# Designing an antibody Fv against UPF0235 protein A3G31_00635

The target is the bacterial UPF0235 protein A3G31_00635: MQKTLLKIKVTPRSSKNEVKELSDGVLRIRLTSPPTEGKANEHLVKFLAEIFNIKKSDIRIVSGFKSREKLVEISAKSIQIPTIKKV

The starting Fv, numbered sequentially along each chain: VH: QVQLQQSGAELAKPGASVNLSCKASGYTFTNYPMHWVKQRPGQGLEWIGYILAFLGLMSYNQQFKDKATLTADKSSSTAYMQLSRLTYEDSSVYYCARTRKPFYESNPGLGVWGTGTTVTVSS VL: DVLMTQIPLSLPVSLGDQASISCRSSQNLVNFAGINLLEWYLQKPGQSPKLLIYKASNRASGVPDRFSGSGSGTDFTLKISRVEAEDLGVYYCFQSLKLPRTFGSGTKLEIK

Modelled complex:
Amino acid sequence: MQKTLLKIKVTPRSSKNEVKELSDGVLRIRLTSPPTEGKANEHLVKFLAEIFNIKKSDIRIVSGFKSREKLVEISAKSIQIPTIKKV
Amino acid sequence: QVQLQQSGAELAKPGASVNLSCKASGYTFTNYPMHWVKQRPGQGLEWIGYILAFLGLMSYNQQFKDKATLTADKSSSTAYMQLSRLTYEDSSVYYCARTRKPFYESNPGLGVWGTGTTVTVSS
Amino acid sequence: DVLMTQIPLSLPVSLGDQASISCRSSQNLVNFAGINLLEWYLQKPGQSPKLLIYKASNRASGVPDRFSGSGSGTDFTLKISRVEAEDLGVYYCFQSLKLPRTFGSGTKLEIK
């Protein structure tokens, strides 16, 4: 089981859920959710599961629960993190 | 080894379109943003945009938003740039370039470059 | 757009000289994590650009230690301690913090 940390910056109260930009390893994601931390975090996990085509149980917010800037751990081989080409 | 193979030279008339390709090998194509850069003869470099195939994420320099369309074919590990409504000012060498590290790492830099495709627009 | 100003535009040298190239940006290039998103590229005649320096001061793989990058914020410098024939070509700085990403106009390093 491979684990990858994603750095994410969330913008709540957007018109749709989407990935807007990538800068220096940070994904900027817009969510339709209110800014309430519990709802935004729940929506983020649902959205990531959808776009990475993985289970919500494979996704864990590691830090930034109250922050727009979050670290999210992905525990799934299906996102094709490059571990099959080990040297 | 990591390689970017760009398609051959294009000769086109004003008003036409061309489709440039950049075939990647030696790495996981979808995990690394692919950038495109323009260079007019004897002049400097202009950033066009990038595509991250994993997410279908595109970002464009606004100057090229109505000129260039970036796409990718995951099954063939090939990035494409279509240039539309060509003018003489589109005559340039066009490069594809891959980042050093995957999209989830904080080590920027265009570490791998294609050999370039020359586009010549002539009547 | 972030304007990237390089000085000089042309730098004639003799082999063995020290060379210094300046790049100034119209905006601060430090990101949220304190990293300068400034890169240096060399394009030798007839070749594709090659990455020399990333994050202002980190040498890319295979780049000799006679190349060094320095600076922070808006002012950056590339130095070559002893110019060799293989170093000739056009040097570009590049900022990757803001959209659109932008190159400097280039500095041609050539034999005087």
């Amino acid at each position: 089981m491979q684990k990858t940390l994603l750095k994410i910056k969330v913008t709540p109260r957007s018109s749709k859920n989407e990935v807007k930009e990538l800068s220096d390893g940070v994904l900027r994601i817009r969510l339709t959710s209110p800014p309430t931390e519990g709802k935004a975090n729940e929506h983020l996990v649902k959205f990531l599961a959808e776009i990475f085509n993985i289970k919500k149980s494979d996704i864990r917010i590691v830090s930034g629960f109250k922050s727009r800037e979050k670290l999210v751990e992905i525990s799934a081989k299906s996102i094709q993190i490059p571990t099959i080409k080990k040297v | 080894q990591v390689q970017l193979q760009q398609s051959g030279a294009e000769l086109a008339k004003p008003g036409a379109s061309v489709n440039l390709s950049c075939k990647a090998s030696g790495y996981t194509f979808t995990n690394y943003p692919m950038h495109w850069v323009k260079q007019r003869p004897g002049q400097g470099l202009e950033w066009i945009g990038y595509i991250l195939a994993f997410l279908g994420l595109m970002s464009y320099n606004q100057q090229f938003k109505d000129k260039a369309t970036l796409t990718a074919d995951k099954s063939s590990s090939t990035a494409y740039m279509q240039l539309s409504r060509l003018t003489y000012e589109d005559s340039s060498v066009y490069y594809c370039a891959r980042t050093r590290k995957p999209f989830y790492e904080s080590n920027p830099g265009l570490g791998v470059w294609g050999t370039g495709t020359t586009v010549t627009v002539s009547s | 757009d972030v304007l990237m100003t390089q000085i000089p535009l042309s730098l004639p040298v003799s082999l063995g000289d020290q060379a210094s190239i300046s790049c100034r940006s119209s905006q601060n290039l430090v990101n949220f994590a304190g990293i300068n998103l400034l890169e240096w590229y060399l394009q030798k005649p007839g070749q594709s650009p090659k990455l020399l320096i990333y994050k202002a001061s980190n040498r890319a793989s295979g780049v000799p230690d006679r190349f060094s990058g320095s600076g922070s914020g808006t002012d950056f410098t590339l130095k070559i301690s002893r110019v060799e024939a293989e170093d000739l070509g056009v040097y570009y700085c590049f900022q990757s913090l803001k959209l659109p990403r932008t190159f400097g106009s280039g500095t041609k390093l050539e034999i005087k």

Every structure and binding effect here is a computed prediction, not a measurement.

## Heavy-chain L57I, light-chain S96Y

Following these substitutions, the binder is predicted to bind far less tightly than the starting design. Heavy-chain L57 rests against target V19 and E21, while light-chain S96 only grazes target S23. Isoleucine branches nearer the backbone and tyrosine adds bulk, so either might fit poorly, but no reliable pose emerges to check.

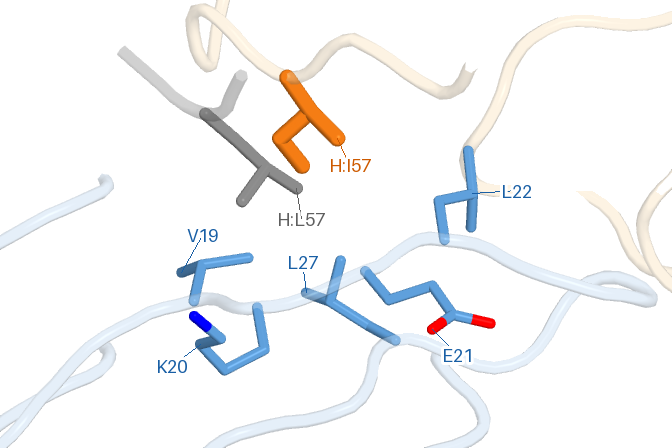
Heavy-chain L57I near target V19 and E21, with the old side chain gray, the new one orange and target residues blue. These views use one predicted model apiece and draw its polar contacts as dashes; only those that persist from model to model count as bonds in the text.

## Heavy-chain L55M and L57I, light-chain L97V

The sequence containing these substitutions binds much more loosely in the prediction. Heavy-chain L55 normally sits against hydrophobic target V19, L27 and F52, and light-chain L97 brushes target S23. The mutant cannot be placed confidently. L57I appears in both setbacks, making it a suspect, though never an isolated one.

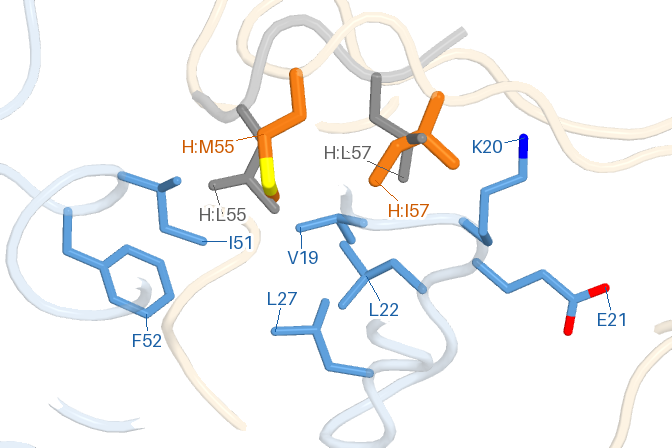
Heavy-chain L55M and L57I near target V19, L27 and F52.

## Heavy-chain N31R, light-chain L99N

Here is the call for this pair: predicted binding is sharply down. Heavy-chain N31 hydrogen-bonds to the backbone of target Q80, and light-chain L99 leans on target E21. A long, charged arginine and a polar asparagine may not preserve those contacts, but the mutant's pose is too uncertain to tell.

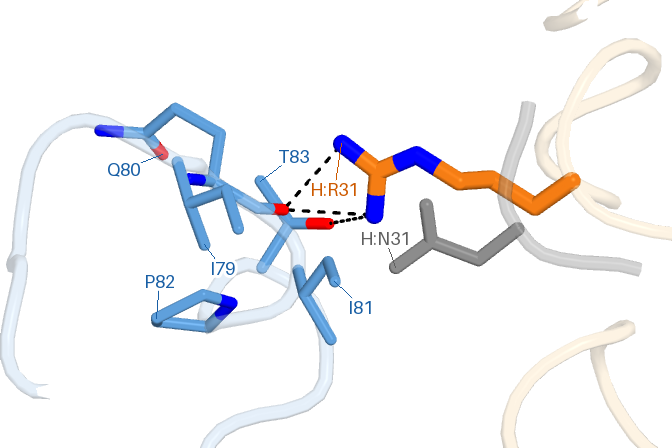
Heavy-chain N31R near target I79, Q80 and I81.

## Heavy-chain F54Y and F103A

With these substitutions, the binder is expected to bind less tightly, and its pose is unreliable. Heavy-chain F54 meets target F52 and I79, while heavy-chain F103 covers target L22 and L27. Adding a hydroxyl to one ring and removing the other plausibly weakens this nonpolar packing.

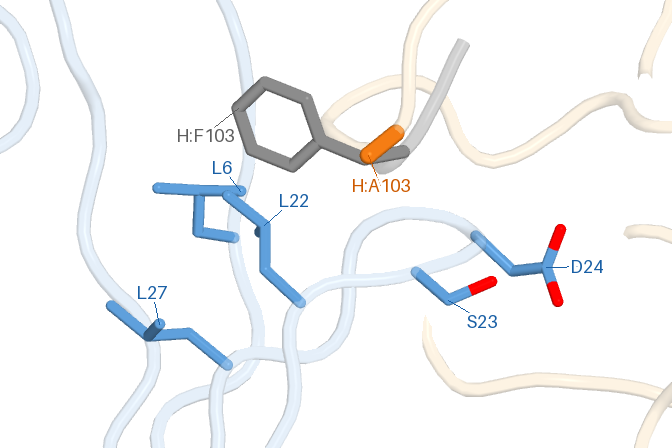
Heavy-chain F103A near target L22 and L27.

## Heavy-chain F54L, M58Q and K101G

The sequence containing these substitutions is predicted to bind more tightly, and becomes the incumbent. Heavy-chain L54 keeps the contacts with target F52 and I79 and adds I81. Heavy-chain L55 now reaches target I51, and heavy-chain F103 gains target L6 and F52.

The smaller leucine may let the hydrophobic surfaces settle together. Heavy-chain positions 58 and 101 make no lasting target contact before or after, but could contribute through loop shape.

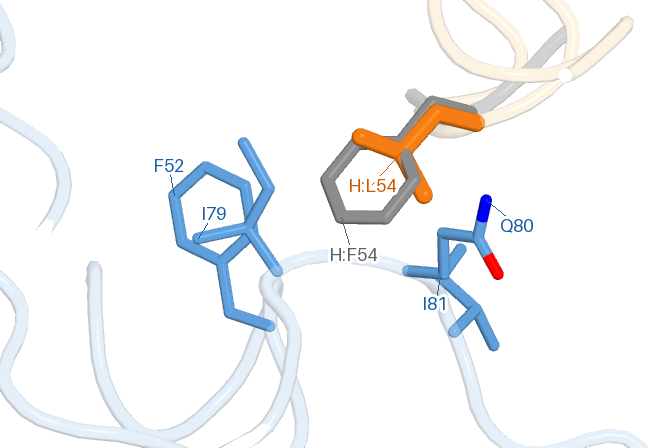
Heavy-chain F54L near target F52, I79 and I81.

## Heavy-chain Y50Q, light-chain R101K

The call for this pair is that predicted binding is down. Heavy-chain Y50 and light-chain R101 both hydrogen-bond to the backbone of target L22 and engage target E21, through a hydrogen bond and a salt bridge respectively. Glutamine merely skims L22, and lysine holds no stable contact despite keeping the charge. Heavy-chain L55 also loses target F52, and new leucine packing on L22 apparently cannot compensate.

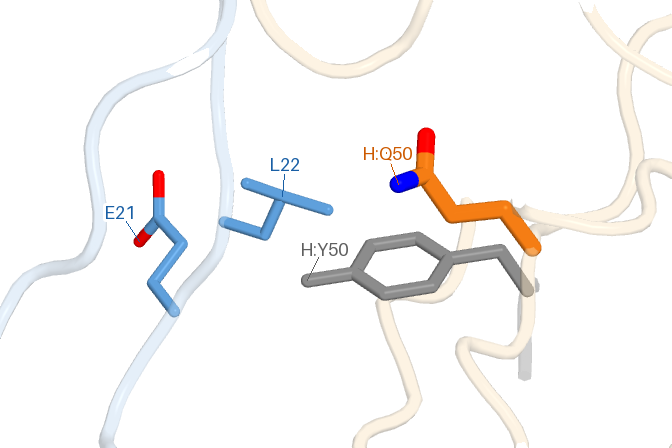
Heavy-chain Y50Q near target E21 and L22.

## Heavy-chain L57D, light-chain N31D and R101E

Following these substitutions, the binder is modelled to bind far less tightly, with no dependable pose. In the incumbent, heavy-chain L57 and light-chain R101 contact target E21, and light-chain N31 lies beside target D24. Each new side chain puts negative charge near an acidic residue, so repulsion is a likely explanation.

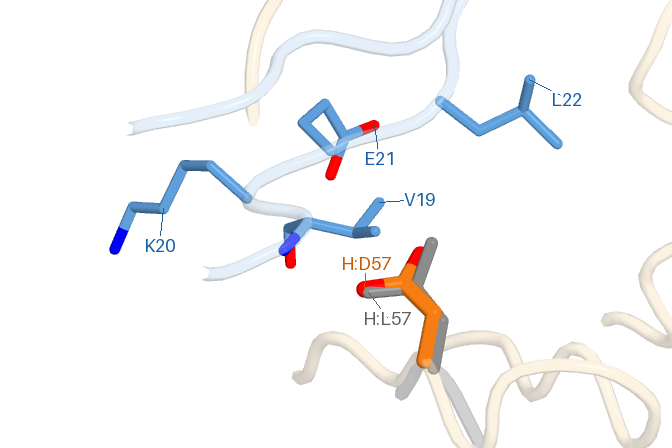
Heavy-chain L57D, laid onto the earlier design's pose, near target V19 and E21.

## Heavy-chain L54A and S106R

The sequence containing this pair binds with roughly unchanged predicted tightness, in a different pose. Heavy-chain A54 gives up target F52, I79 and I81 and only brushes I51. Heavy-chain R106 replaces serine's hydrogen bond to target D24 with a salt bridge, lies against target T4, L6 and G25, and hydrogen-bonds to the backbone of target L5. Gains and losses may cancel, and the incumbent stays.

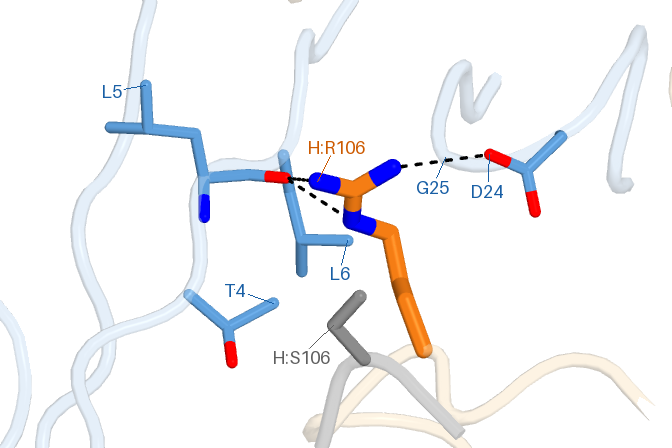
Heavy-chain S106R near target T4, L6 and D24, with the old binder laid onto the new pose.

## Heavy-chain P108G, light-chain R101Y

Here the call is that predicted binding is up, and this mutant becomes the incumbent. Light-chain Y101 trades arginine's salt bridge and hydrogen bond for glancing contact with target L22, S23 and D24. Heavy-chain G108 drops proline's faint touch on D24, and heavy-chain Y50 loses its hydrogen bond to target E21.

Meanwhile, heavy-chain Y50 and L57 gain packing on L22, and light-chain N31 on D24. Closer packing or a freer loop may help, though the contacts do not fully explain the gain.

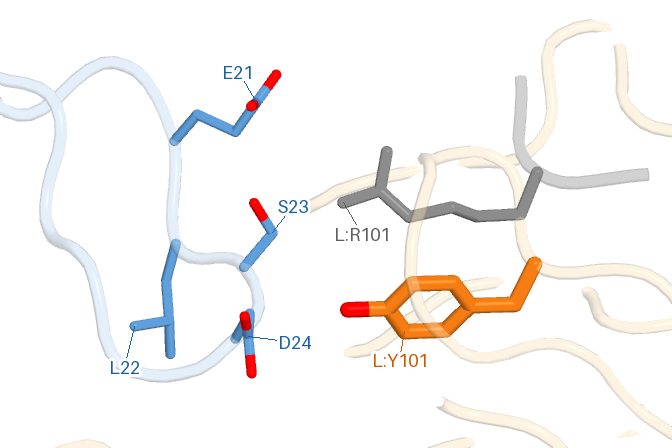
Light-chain R101Y near target E21, L22, S23 and D24.

## Heavy-chain N107G, light-chain L37N

After these substitutions, the binder is predicted to bind more tightly, and both carry forward into the new incumbent. Light-chain N37 hydrogen-bonds to target D24, where leucine only pressed against it. Heavy-chain position 107, previously without a steady contact, now hydrogen-bonds to D24 through its backbone. Heavy-chain S106 loses a hydrogen bond to D24, but the new donors seem to suit this carboxylate better overall.

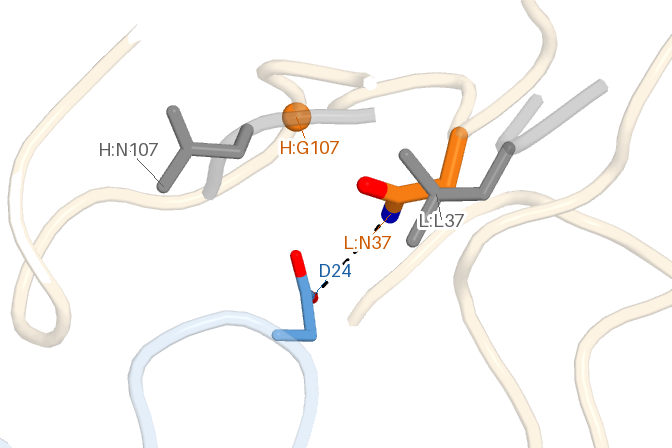
Light-chain L37N and heavy-chain N107G near target D24.

## Heavy-chain N31S and Y50D

The sequence containing this pair is computed to bind much more loosely, without a trustworthy pose. Heavy-chain N31 only grazes target I79, whereas heavy-chain Y50 lies against target L22 and hydrogen-bonds to its backbone. Aspartate lacks that reach and brings negative charge near target E21, making it the likelier cause.

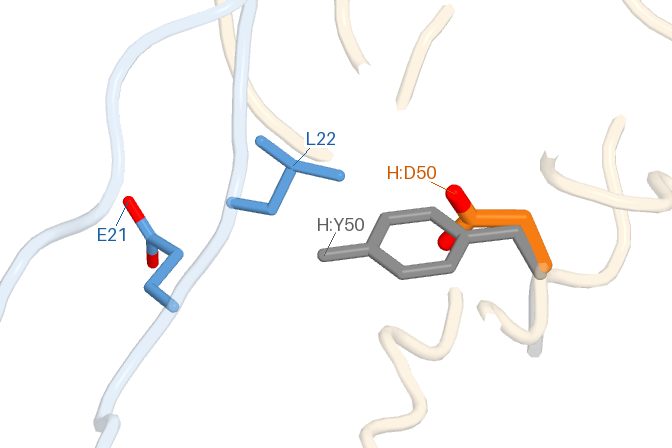
Heavy-chain Y50D, laid onto the earlier design's pose, near target E21 and L22.

## Heavy-chain N31Y, Y50F and L55I

The call for this trio: predicted binding is down. Heavy-chain Y31 gains packing on target I79 and Q80, plus a hydrogen bond to the Q80 backbone. However, heavy-chain F50 keeps only the packing on target L22, having no hydroxyl to bond with its backbone. Heavy-chain I55 retains target V19 and F52 but misses I51. These losses appear to outweigh the gains.

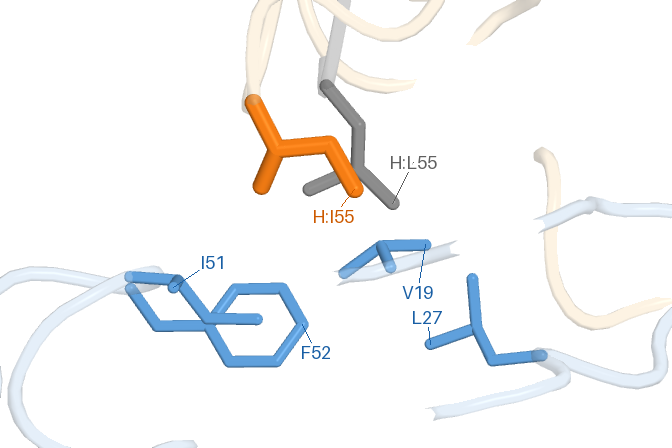
Heavy-chain L55I near target V19, I51 and F52.

## Heavy-chain T30K and L54P

Following these substitutions, the binder is expected to bind far less tightly. Heavy-chain position 30 just skims target I81 either way. Heavy-chain P54 keeps I81 but loses target F52, while heavy-chain L55 loses target V19 and F52, and heavy-chain L57 loses target L22. Proline may distort CDR-H2, a cost that new contacts elsewhere do not appear to repay.

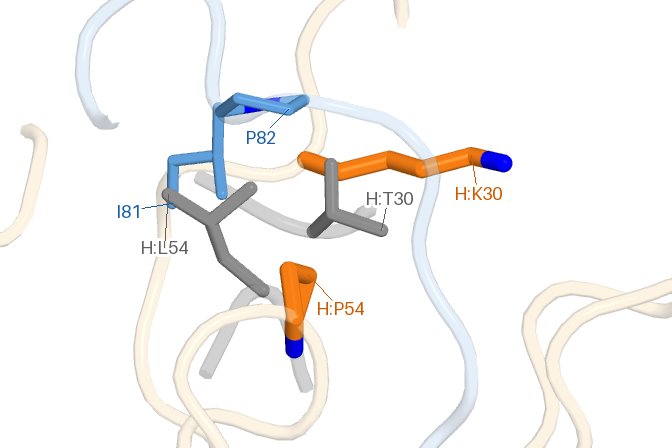
Heavy-chain L54P and T30K near target I81 and P82, with the old binder laid onto the new pose.

## Heavy-chain L55G, light-chain Y101I

The sequence containing this pair binds far more loosely in the model, and its placement is uncertain. Glycine removes the heavy-chain leucine that covers target V19, I51 and F52. That probably matters more than changing light-chain Y101, which only lightly touches target L22, S23 and D24.

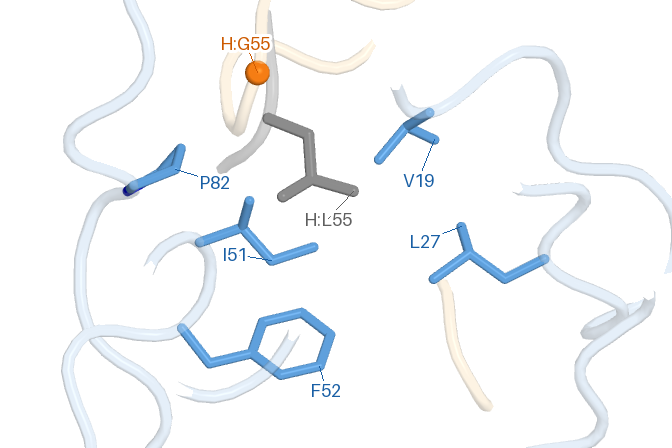
Heavy-chain L55G near target V19, I51 and F52.

## Heavy-chain F103A, light-chain N31L and L97D

Here is the call for these substitutions: predicted binding is steeply down, with no convincing pose. Alanine cannot span target L6, L22, L27, F52 and I79 as heavy-chain F103 does. On the light chain, L31 cannot offer asparagine's hydrogen bond to target D24, and D97 puts an acid where leucine rested against it. Any of these could contribute.

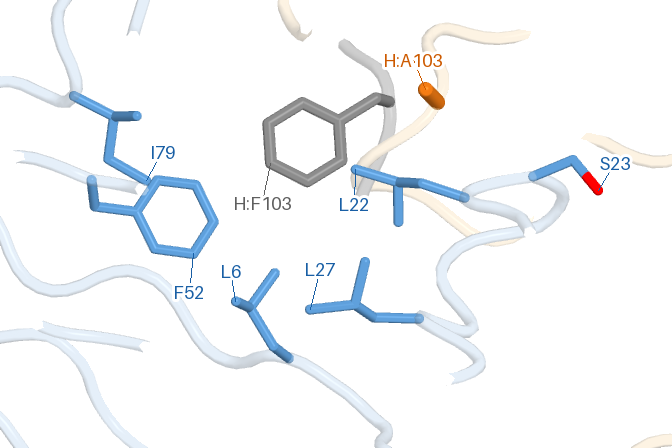
Heavy-chain F103A near target L6, L22, L27, F52 and I79.

## Heavy-chain L54F, light-chain N37L

With both positions returned to their starting residues, the binder is predicted to bind less tightly. Heavy-chain F54 keeps target F52 but loses I81, and heavy-chain F103 loses F52. Light-chain L37 packs against target D24 without hydrogen-bonding, and the bond from heavy-chain G107 to D24 disappears too. This supports the earlier pair of changes without separating them.

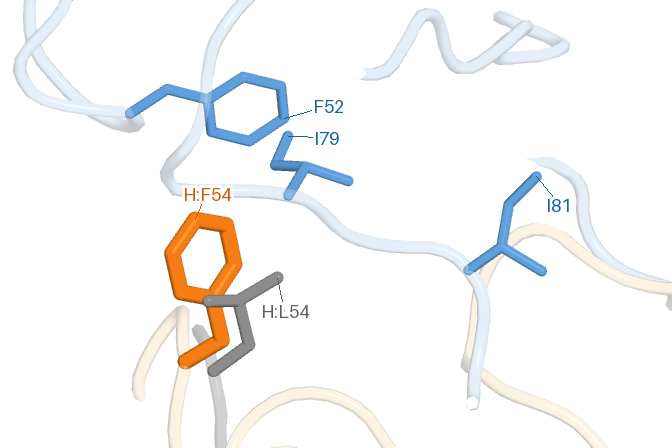
Heavy-chain L54F near target F52, I79 and I81.

## What this target wants from a binder

The best design carries heavy-chain F54L, M58Q, K101G, N107G and P108G with light-chain L37N and R101Y. It has a confidently modelled interface and is predicted to bind far more tightly than the start.

Its sequence: VH: QVQLQQSGAELAKPGASVNLSCKASGYTFTNYPMHWVKQRPGQGLEWIGYILALLGLQSYNQQFKDKATLTADKSSSTAYMQLSRLTYEDSSVYYCARTRGPFYESGGGLGVWGTGTTVTVSS VL: DVLMTQIPLSLPVSLGDQASISCRSSQNLVNFAGINNLEWYLQKPGQSPKLLIYKASNRASGVPDRFSGSGSGTDFTLKISRVEAEDLGVYYCFQSLKLPYTFGSGTKLEIK

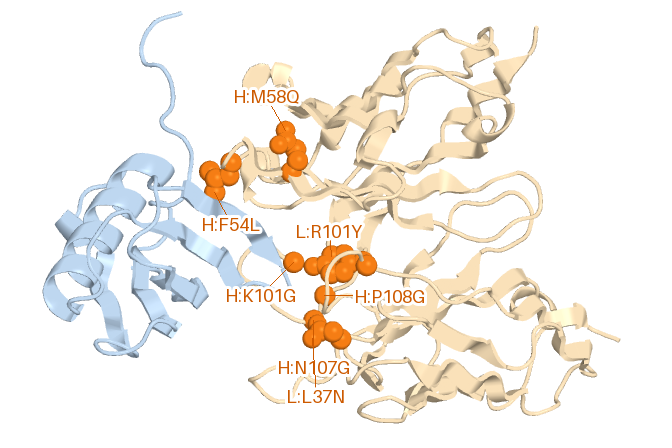
The final complex, with the target pale blue, the binder pale orange and side chains that differ from the start as orange spheres.

Every mutant combines substitutions, so individual preferences are inferences. The predictions favor broad nonpolar coverage: heavy-chain leucines at 54, 55 and 57 across target V19, L22, I51, F52 and I81, and aromatic heavy-chain F103 across target L6, L22, L27, F52 and I79. Heavy-chain Y104 extends this to target T4.

They also favor tyrosine at heavy-chain 50, whose ring and hydroxyl both engage target L22. Target D24 suits neutral hydrogen-bond donors, namely light-chain N31 and N37 and the backbone of heavy-chain G107, with heavy-chain S106 bonding to its backbone. Light-chain L97 and L99 pack alongside, and a salt bridge to target E21 appears dispensable.

The predictions argue against acidic side chains near target E21 or D24, proline at heavy-chain 54, isoleucine at heavy-chain 55 or 57, and stripping away the side chains of heavy-chain L55 or F103.